# Nanobody variants against a Maricaulaceae YbjN domain-containing protein

Target sequence: MRFIDRSAIAVFVACMMFAPASHAQEGVIERIDAQALRALVTGLGHEITTETVSEAGQPVVAASNGQVNYVVAGTVCEDGQCQGMLSELVFTDTPVTLEVVNQVNQNYAAIKIVAMDDDHVVFSRYDVINGGTTLGALSTSVVTLLEVSSVIVRGNEE

Starting nanobody: QVQLVESGGGLVQAGDSLTLSCAASGRIDSTYGMGWFRQHPGKEREFVASIRLRRGRTYYADSVKGRFTISRDDVKNMVYLQMNSLKPEDTAVYYCAASFGRQSLLYEYGVAYWGQGTQVTVSS

In silico complex, binder last:
């Protein structure tokens, strides 16, 4: 059990040296605001459809990738600077039982689903920001939500 | 893409009835939902009612349930909102809305396409 630190490291380093040179160094953030939420959405190549601020002062950005709409919102905010981010989207005509909901939540750690009255299903992901993150990591979180929700919705139609 | 055109708004008295119409044109598939939102002066848009085009299932906001009825004409790609027992608090701009496929119209962000809006004013 000794070799994982030597030859594999050399091969691993060579593979990592071919990572795209176009990656910009992303600054670490501990808060997110409306401007950062907009940059996240537009950086994905998605369209901002609506922006608002909740009564609690939470910035909310609604967006579209041309096939689905979703929301990103700041949470735990002071003066528009937020310690968390909530991403969500909602589907209907999804005949999911509470047993299926529990199974999905057991099988997918990256997202949460909630079955609501009137056969609606909320898909969400929460990201804690105040320990440090990057817009790139948050963008990956949003893409993860959208891709996993698509898989689950298509699988549940069967 | 999809264009939505509302009609039927106007000024009425409390207790009156009014029917709004929404004509949809462009590429619409059978999985689209259509519905109505309204915006009170100085407020955000709120959900009123929706109908699924494929299965005809309907949804209503609690504030209008029992007074408003949403219906459709599949041949004409029309959706109607029958508004009965109108109250001054129903005064708003009413917007026709459509979703991408099976996305919910319970929330404004689920709307893929908006109409231009039609004013409904209910005087006391």
């Amino acid at each position: 059990m000794r070799f994982i630190d030597r030859s594999a490291i050399a091969v691993f380093v060579a593979c990592m040296m071919f990572a795209p040179a176009s990656h910009a160094q992303e600054g670490v953030i501990e808060r997110i605001d409306a401007q950062a939420l907009r940059a996240l959405v537009t950086g994905l190549g998605h369209e901002i459809t609506t922006e608002t601020v909740s009564e609690a002062g939470q910035p909310v950005v609604a967006a579209s990738n041309g096939q689905v709409n979703y929301v990103v919102a700041g949470t735990v905010c002071e003066d528009g600077q937020c310690q968390g981010m909530l991403s969500e989207l909602v589907f209907t005509d999804t005949p999911v039982t509470l047993e299926v909901v529990n199974q999905v939540n057991q099988n997918y750690a990256a997202i949460k689903i909630v079955a609501m009255d009137d056969d609606h299903v909320v898909f969400s992901r929460y990201d804690v920001i105040n320990g440090g993150t990057t817009l790139g990591a948050l963008s990956t979180s949003v893409v993860t939500l959208l891709e996993v929700s698509s898989v689950i919705v298509r699988g549940n139609e069967e | 893409q999809v264009q939505l055109v509302e009609s039927g708004g106007g000024l009425v008295q409390a207790g009156d009835s009014l029917t709004l119409s929404c004509a949809a044109s462009g590429r619409i598939d059978s999985t689209y939902g259509m519905g109505w939102f309204r915006q009170h002066p100085g407020k955000e848009r709120e959900f009123v009612a929706s109908i699924r085009l494929r299965r005809g299932r309907t949804y209503y906001a609690d504030s209008v349930k029992g007074r408003f009825t949403i219906s459709r004409d599949d041949v004409k790609n029309m959706v109607y909102l029958q508004m009965n027992s109108l109250k001054p608090e129903d005064t708003a701009v009413y917007y026709c809305a459509a979703s991408f496929g099976r996305q919910s119209l319970l929330y404004e962000y689920g709307v893929a396409y908006w109409g231009q809006g039609t004013q409904v004013t209910v005087s006391s």

The site on this YbjN domain-containing protein spanned the target strands at N69–V71 and E88–T92, with H120 and the acidic loop residues D93 and D119 nearby. The nanobody's CDR3 lay against these strands, while CDR2 reached the acidic loops. Numbering is sequential along each chain, not by an antibody scheme.

All structures and binding effects are computational predictions, with no experimental measurements behind them. Each variant was compared with the parent sequence, the best design up to that point.

## 1. R52N+Y59R+S104L

Against the parent sequence, R52N+Y59R+S104L was predicted to bind far more weakly. Binder R52 had formed a salt bridge with target D93, Y59 had hydrogen-bonded to target T92 and D119, and S104 had paired backbones with target V90. The variant could not be placed reliably, but neutral asparagine cannot maintain a salt bridge.

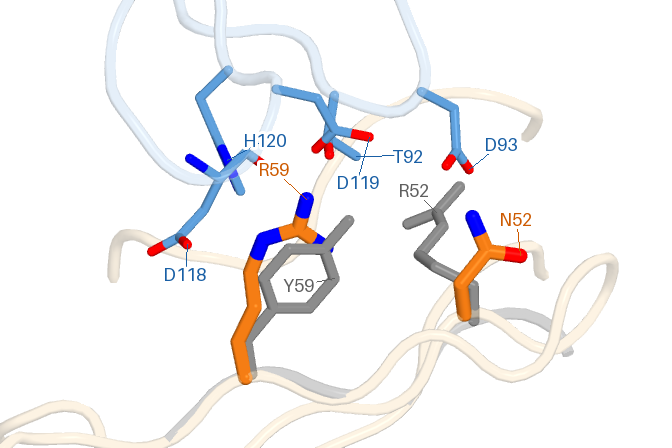
Y59R and R52N overlaid on the parent pose near target T92, D93 and D119, with old side chains gray, new ones orange and target residues blue. The close-ups each come from a single predicted structure, whose polar contacts are dashed; only those that persist from model to model count as bonds in the text.

## 2. F100P+Q103F+V111Y

The model indicated that F100P+Q103F+V111Y greatly weakened the interface. In CDR3, F100 had rested against target G66–N69, while Q103 and V111 had both hydrogen-bonded to target N69. No dependable pose emerged. Proline's rigidity or the added aromatic bulk may have distorted the loop.

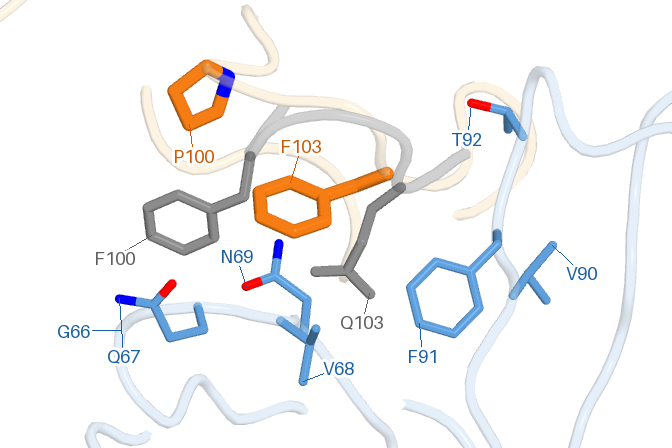
Q103F and F100P beside target G66–N69 and F91.

## 3. Y59F+F100I

For Y59F+F100I, the prediction was severely impaired binding. Phenylalanine lacks the hydroxyl that presumably linked binder Y59 to target T92 and D119, and isoleucine offers no flat ring to target G66–N69. With the pose uncertain, either could have been responsible.

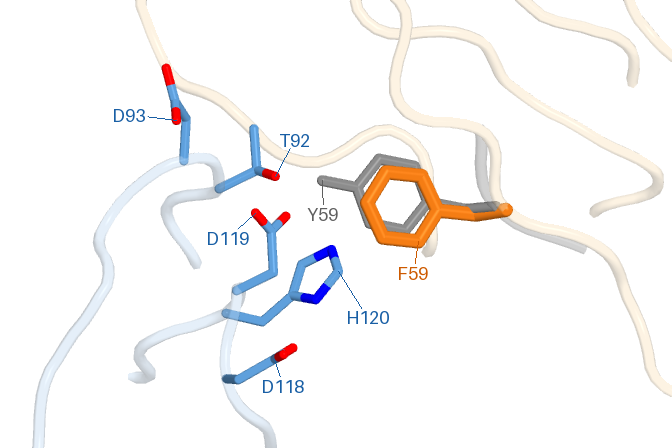
Y59F near target T92, D119 and H120.

## 4. Y59T+L106Y+V111I

Y59T+L106Y+V111I was expected to bind much more weakly than the parent sequence, and its placement was unresolved. Binder Y59 and L106 had both leaned on target H120. Threonine probably fell short of it, while tyrosine may have crowded it.

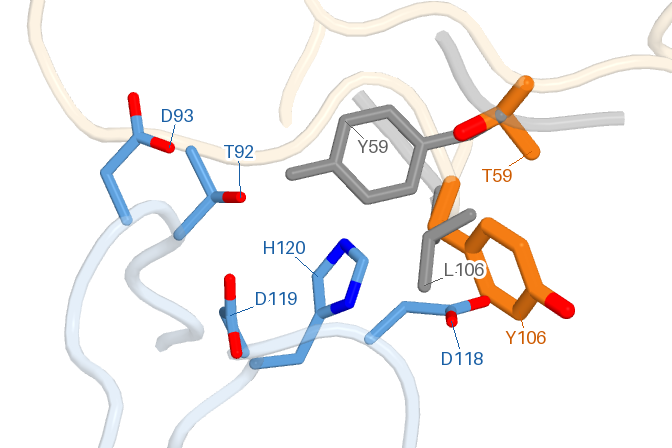
Y59T and L106Y around target H120, T92 and D119.

## 5. R55G+Q103S

In the model, R55G+Q103S weakened the interface. Binder S103 kept the hydrogen bond to the target N69 backbone but lost glutamine's packing against target V68, N69 and F91. Binder F100 also lost its hold on V68 and N69. Since R55 had only grazed target D93, the shorter side chain at 103 seemed the likelier cause.

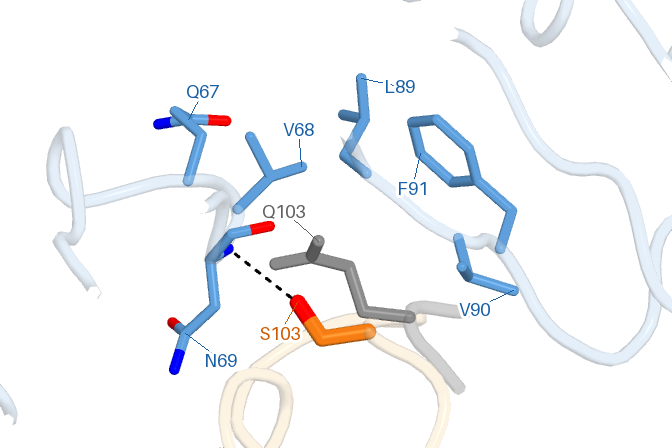
Q103S beside target V68, N69 and F91.

## 6. R102W+L106G

R102W+L106G gave sharply impaired predicted binding. Binder R102 had paired backbones with target T92, hydrogen-bonded to target D93 and T94, and formed a salt bridge with target E157. No pose was trustworthy, but tryptophan brings no positive charge to this acidic patch, and glycine at 106 has no side chain to offer target H120.

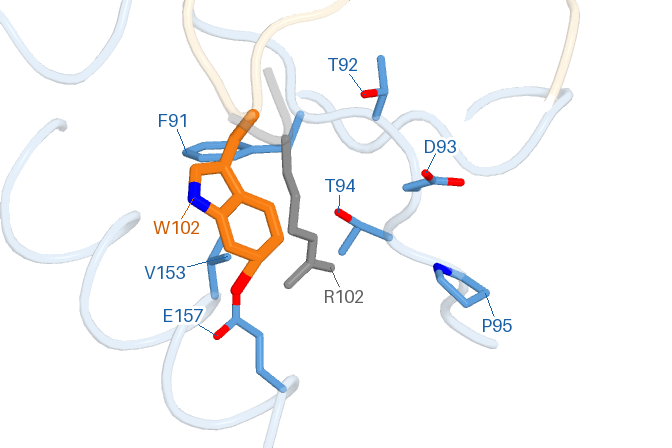
R102W among target T92, D93, T94 and E157.

## 7. F100R+S104A+G110S

Compared with the parent sequence, F100R+S104A+G110S was predicted to bind more tightly. Binder R100 traded phenylalanine's broad packing for contact with target Q67 and a hydrogen bond to target N69. A104 kept the backbone pairing with target V90 and added packing on target T92 and H120, suggesting that a methyl group suited this spot. S110 only brushed the target, and Y59 lost its hydrogen bond to T92. All three replacements were carried forward, their contributions unseparated.

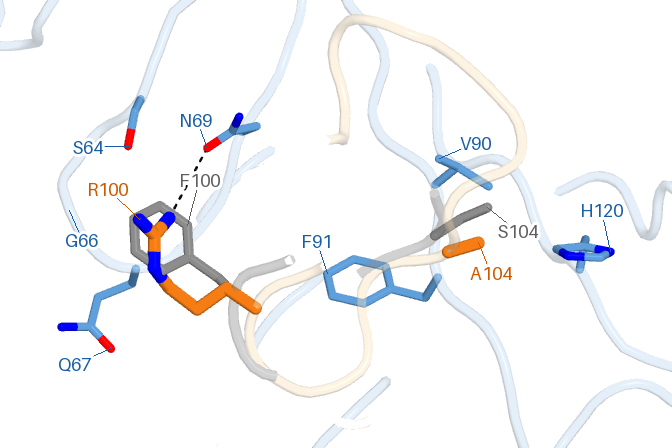
S104A and F100R with target Q67, N69, V90 and H120.

## 8. A104T+L106D+Y107H

The model suggested that A104T+L106D+Y107H substantially weakened the interface. These CDR3 positions had covered target V90 and H120. Although the variant's pose was unclear, branching at 104, a charge at 106 and a more polar ring at 107 could each have disturbed that packing.

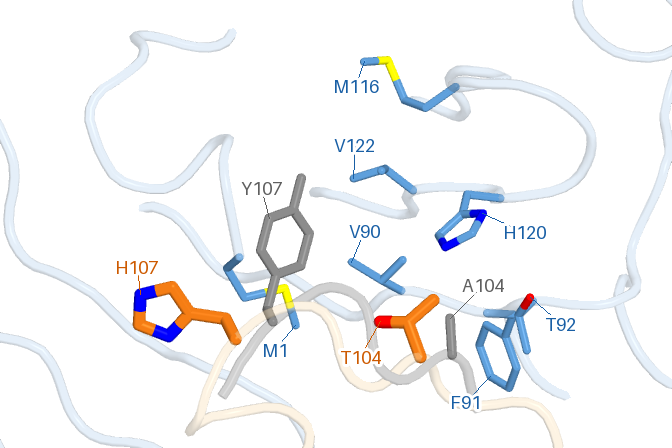
A104T and Y107H near target V90, T92 and H120.

## 9. Y59F+A104V+Y109F

The computed result for Y59F+A104V+Y109F was greatly impaired binding, with no settled pose. Binder Y109 had lain across target Y70, V71 and E88–V90, hydrogen-bonding to E88. Losing its hydroxyl probably removed that bond, though valine's bulk at 104 or the change at 59 could also have mattered.

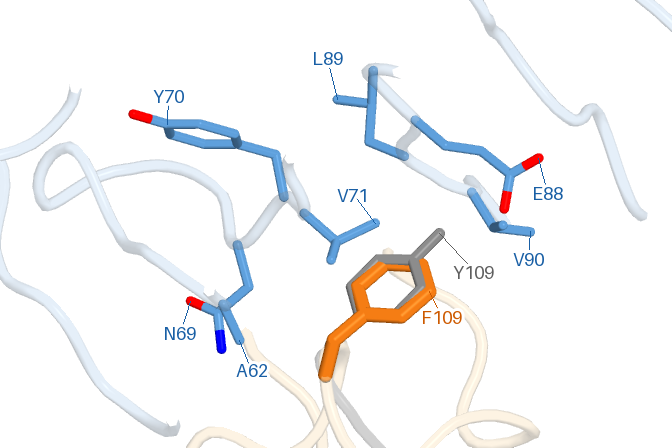
Y109F against target Y70, V71, E88 and L89.

## 10. R55K+Y59W

R55K+Y59W and the parent sequence were predicted to bind about equally. In CDR2, K55 formed a salt bridge with target D93 where arginine had made no lasting contact, and W59 extended tyrosine's packing from target H120 to D119. The contacts did not explain the lack of gain, and the parent sequence was retained.

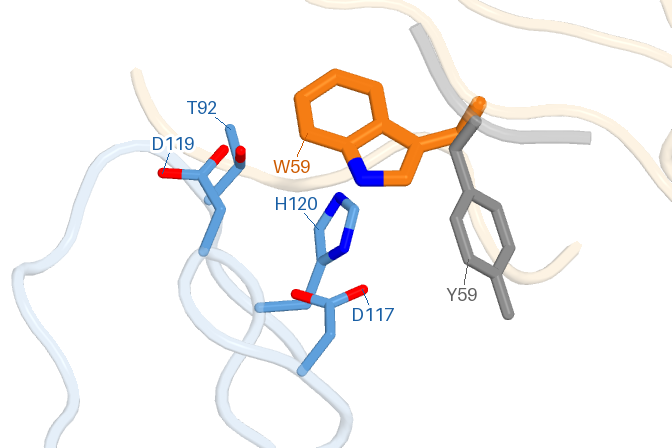
Y59W near target D119 and H120.

## 11. R54G+Y59W+S99T

According to the model, R54G+Y59W+S99T strengthened the interface. Binder W59 now packed on target T92 and D118 and hydrogen-bonded to the D118 backbone, plausibly through its indole NH. R100 gained hydrogen bonds to the target G66 and Q67 backbones. Positions 54 and 99 made no persistent contact before or after, but may have shaped the loops, since tryptophan had brought no gain alongside R55K. All three replacements were kept.

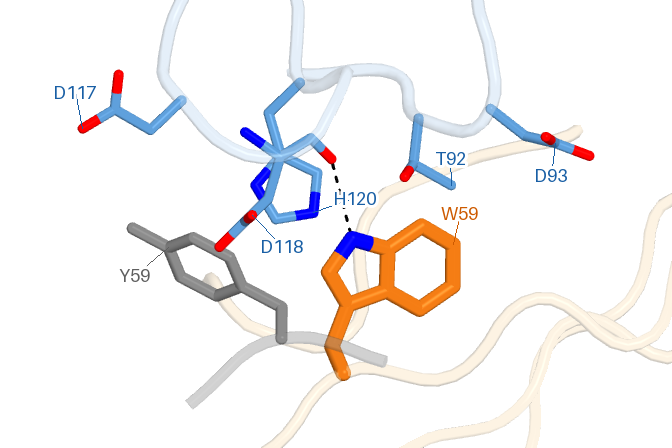
Y59W beside target T92, D118 and H120.

## 12. R52S+Q103V

R52S+Q103V yielded heavily impaired predicted binding and no credible pose. Serine could not reproduce binder R52's salt bridge with target D93. Valine, like serine earlier at 103, may have been too short to fill glutamine's place against target V68, N69 and F91.

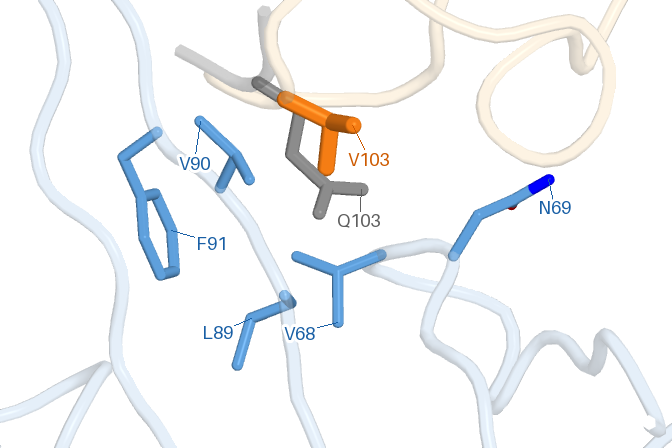
Q103V next to target V68, N69 and F91.

## 13. R55K+L106A

Relative to the parent sequence, R55K+L106A was expected to bind more tightly. Binder R55 had by then acquired a salt bridge with target D93, whereas K55 merely skimmed target E158. A106 gave up most of leucine's contact with target H120. Meanwhile, binder R52 and the R102 backbone gained hydrogen bonds to target T92. The local losses did not explain the gain, so the loops may have settled better. Both replacements were carried forward.

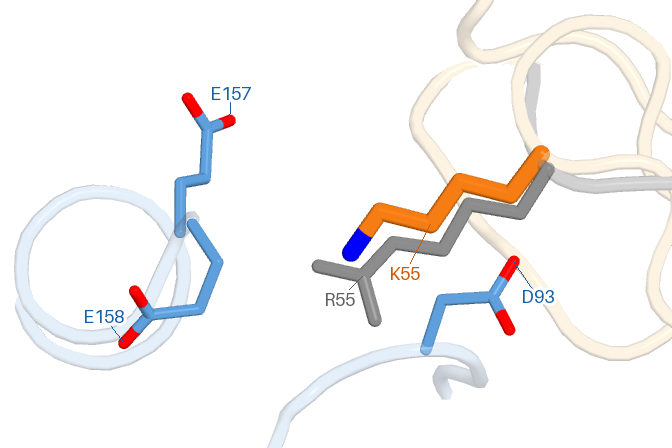
R55K near target D93, E157 and E158.

## 14. W59Y+A104S

The model showed W59Y+A104S weakening the interface considerably. Binder Y59 hydrogen-bonded to target D119 but lost tryptophan's packing and its bond to target D118. S104 hydrogen-bonded to target H120 and no longer paired with the target V90 backbone. Serine had made that pairing in the starting design, so the loss probably depended on the surrounding changes.

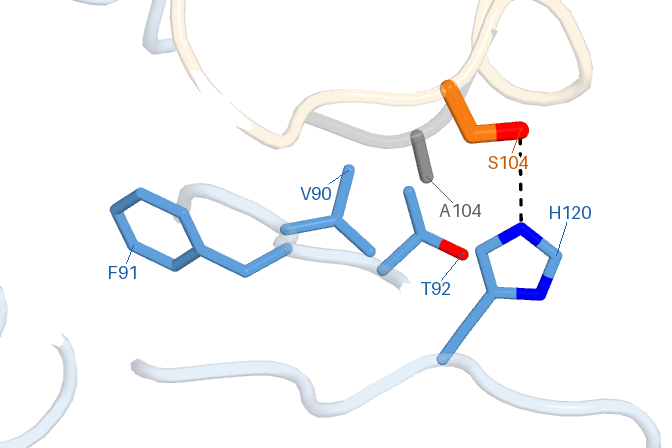
A104S among target V90, T92 and H120.

## 15. R57E+A104L

For R57E+A104L, modelled binding was strongly impaired. Binder R57's salt bridge with target D119 disappeared, and glutamate was probably repelled there. L104 packed on target V90, T92 and H120 but lost the backbone pairing, perhaps because its bulk held the chains apart. Binder W59 also lost contact with target T92 and D118.

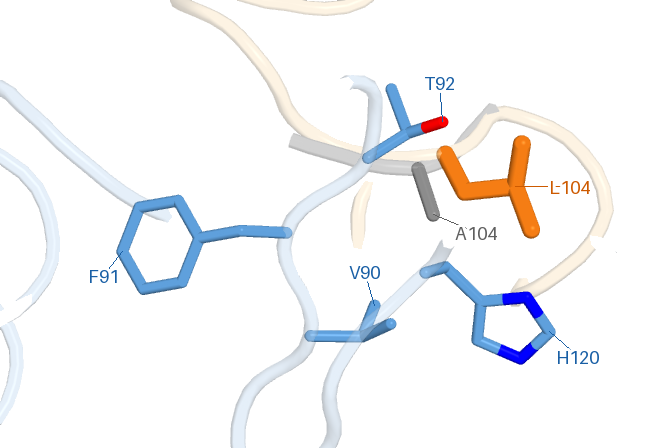
A104L against target V90, T92 and H120.

## 16. R100L+A104R+Y107R

R100L+A104R+Y107R was predicted to bind far more weakly than the parent sequence and could not be positioned with confidence. Leucine could not supply binder R100's hydrogen bonds to target S64, G66 and Q67. The new arginines likely fitted poorly where A104 and Y107 had covered target V90 and H120.

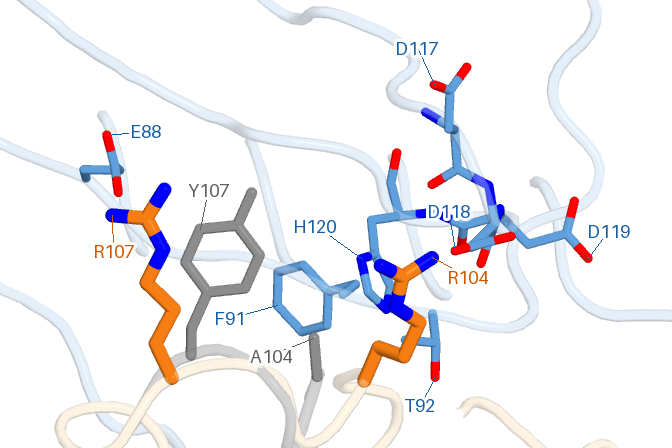
A104R and Y107R overlaid on the parent pose near target T92 and H120.

## The final design and the target's preferences

Variant 13 was the best overall, with a confidently modelled interface and far better predicted binding than the start. It carried R54G+R55K+Y59W+S99T+F100R+S104A+L106A+G110S.

Final nanobody: QVQLVESGGGLVQAGDSLTLSCAASGRIDSTYGMGWFRQHPGKEREFVASIRLGKGRTWYADSVKGRFTISRDDVKNMVYLQMNSLKPEDTAVYYCAATRGRQALAYEYSVAYWGQGTQVTVSS

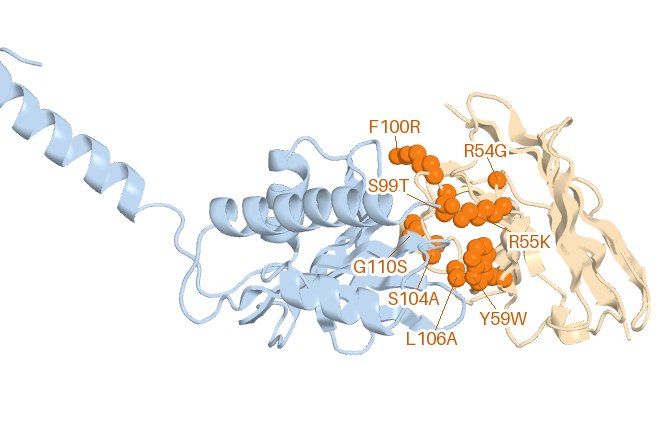
The final complex, with the target pale blue, the binder pale orange and side chains that differ from the start as orange spheres.

Because replacements always came in groups, preferences at single positions remain inferences. The predictions favored a CDR3 whose backbone paired with target V90 and T92, through binder positions 104 and 102, with a small alanine at 104. Around that core, they favored binder Q103 against target V68, N69 and F91, Y107 over target V90 and H120, and Y109 reaching target E88.

At the edges, they favored arginines at binder 52, 57 and 102, facing target D93, D119 and E157, and another at 100 donating hydrogen bonds near target G66. Binder 59 did best as tryptophan beside target D118, while 106 tolerated alanine.

The predictions argued against branched or bulky side chains at binder 104, shortening Q103, adding polarity over target V90, and removing or reversing the positive charge at 52, 57 or 102.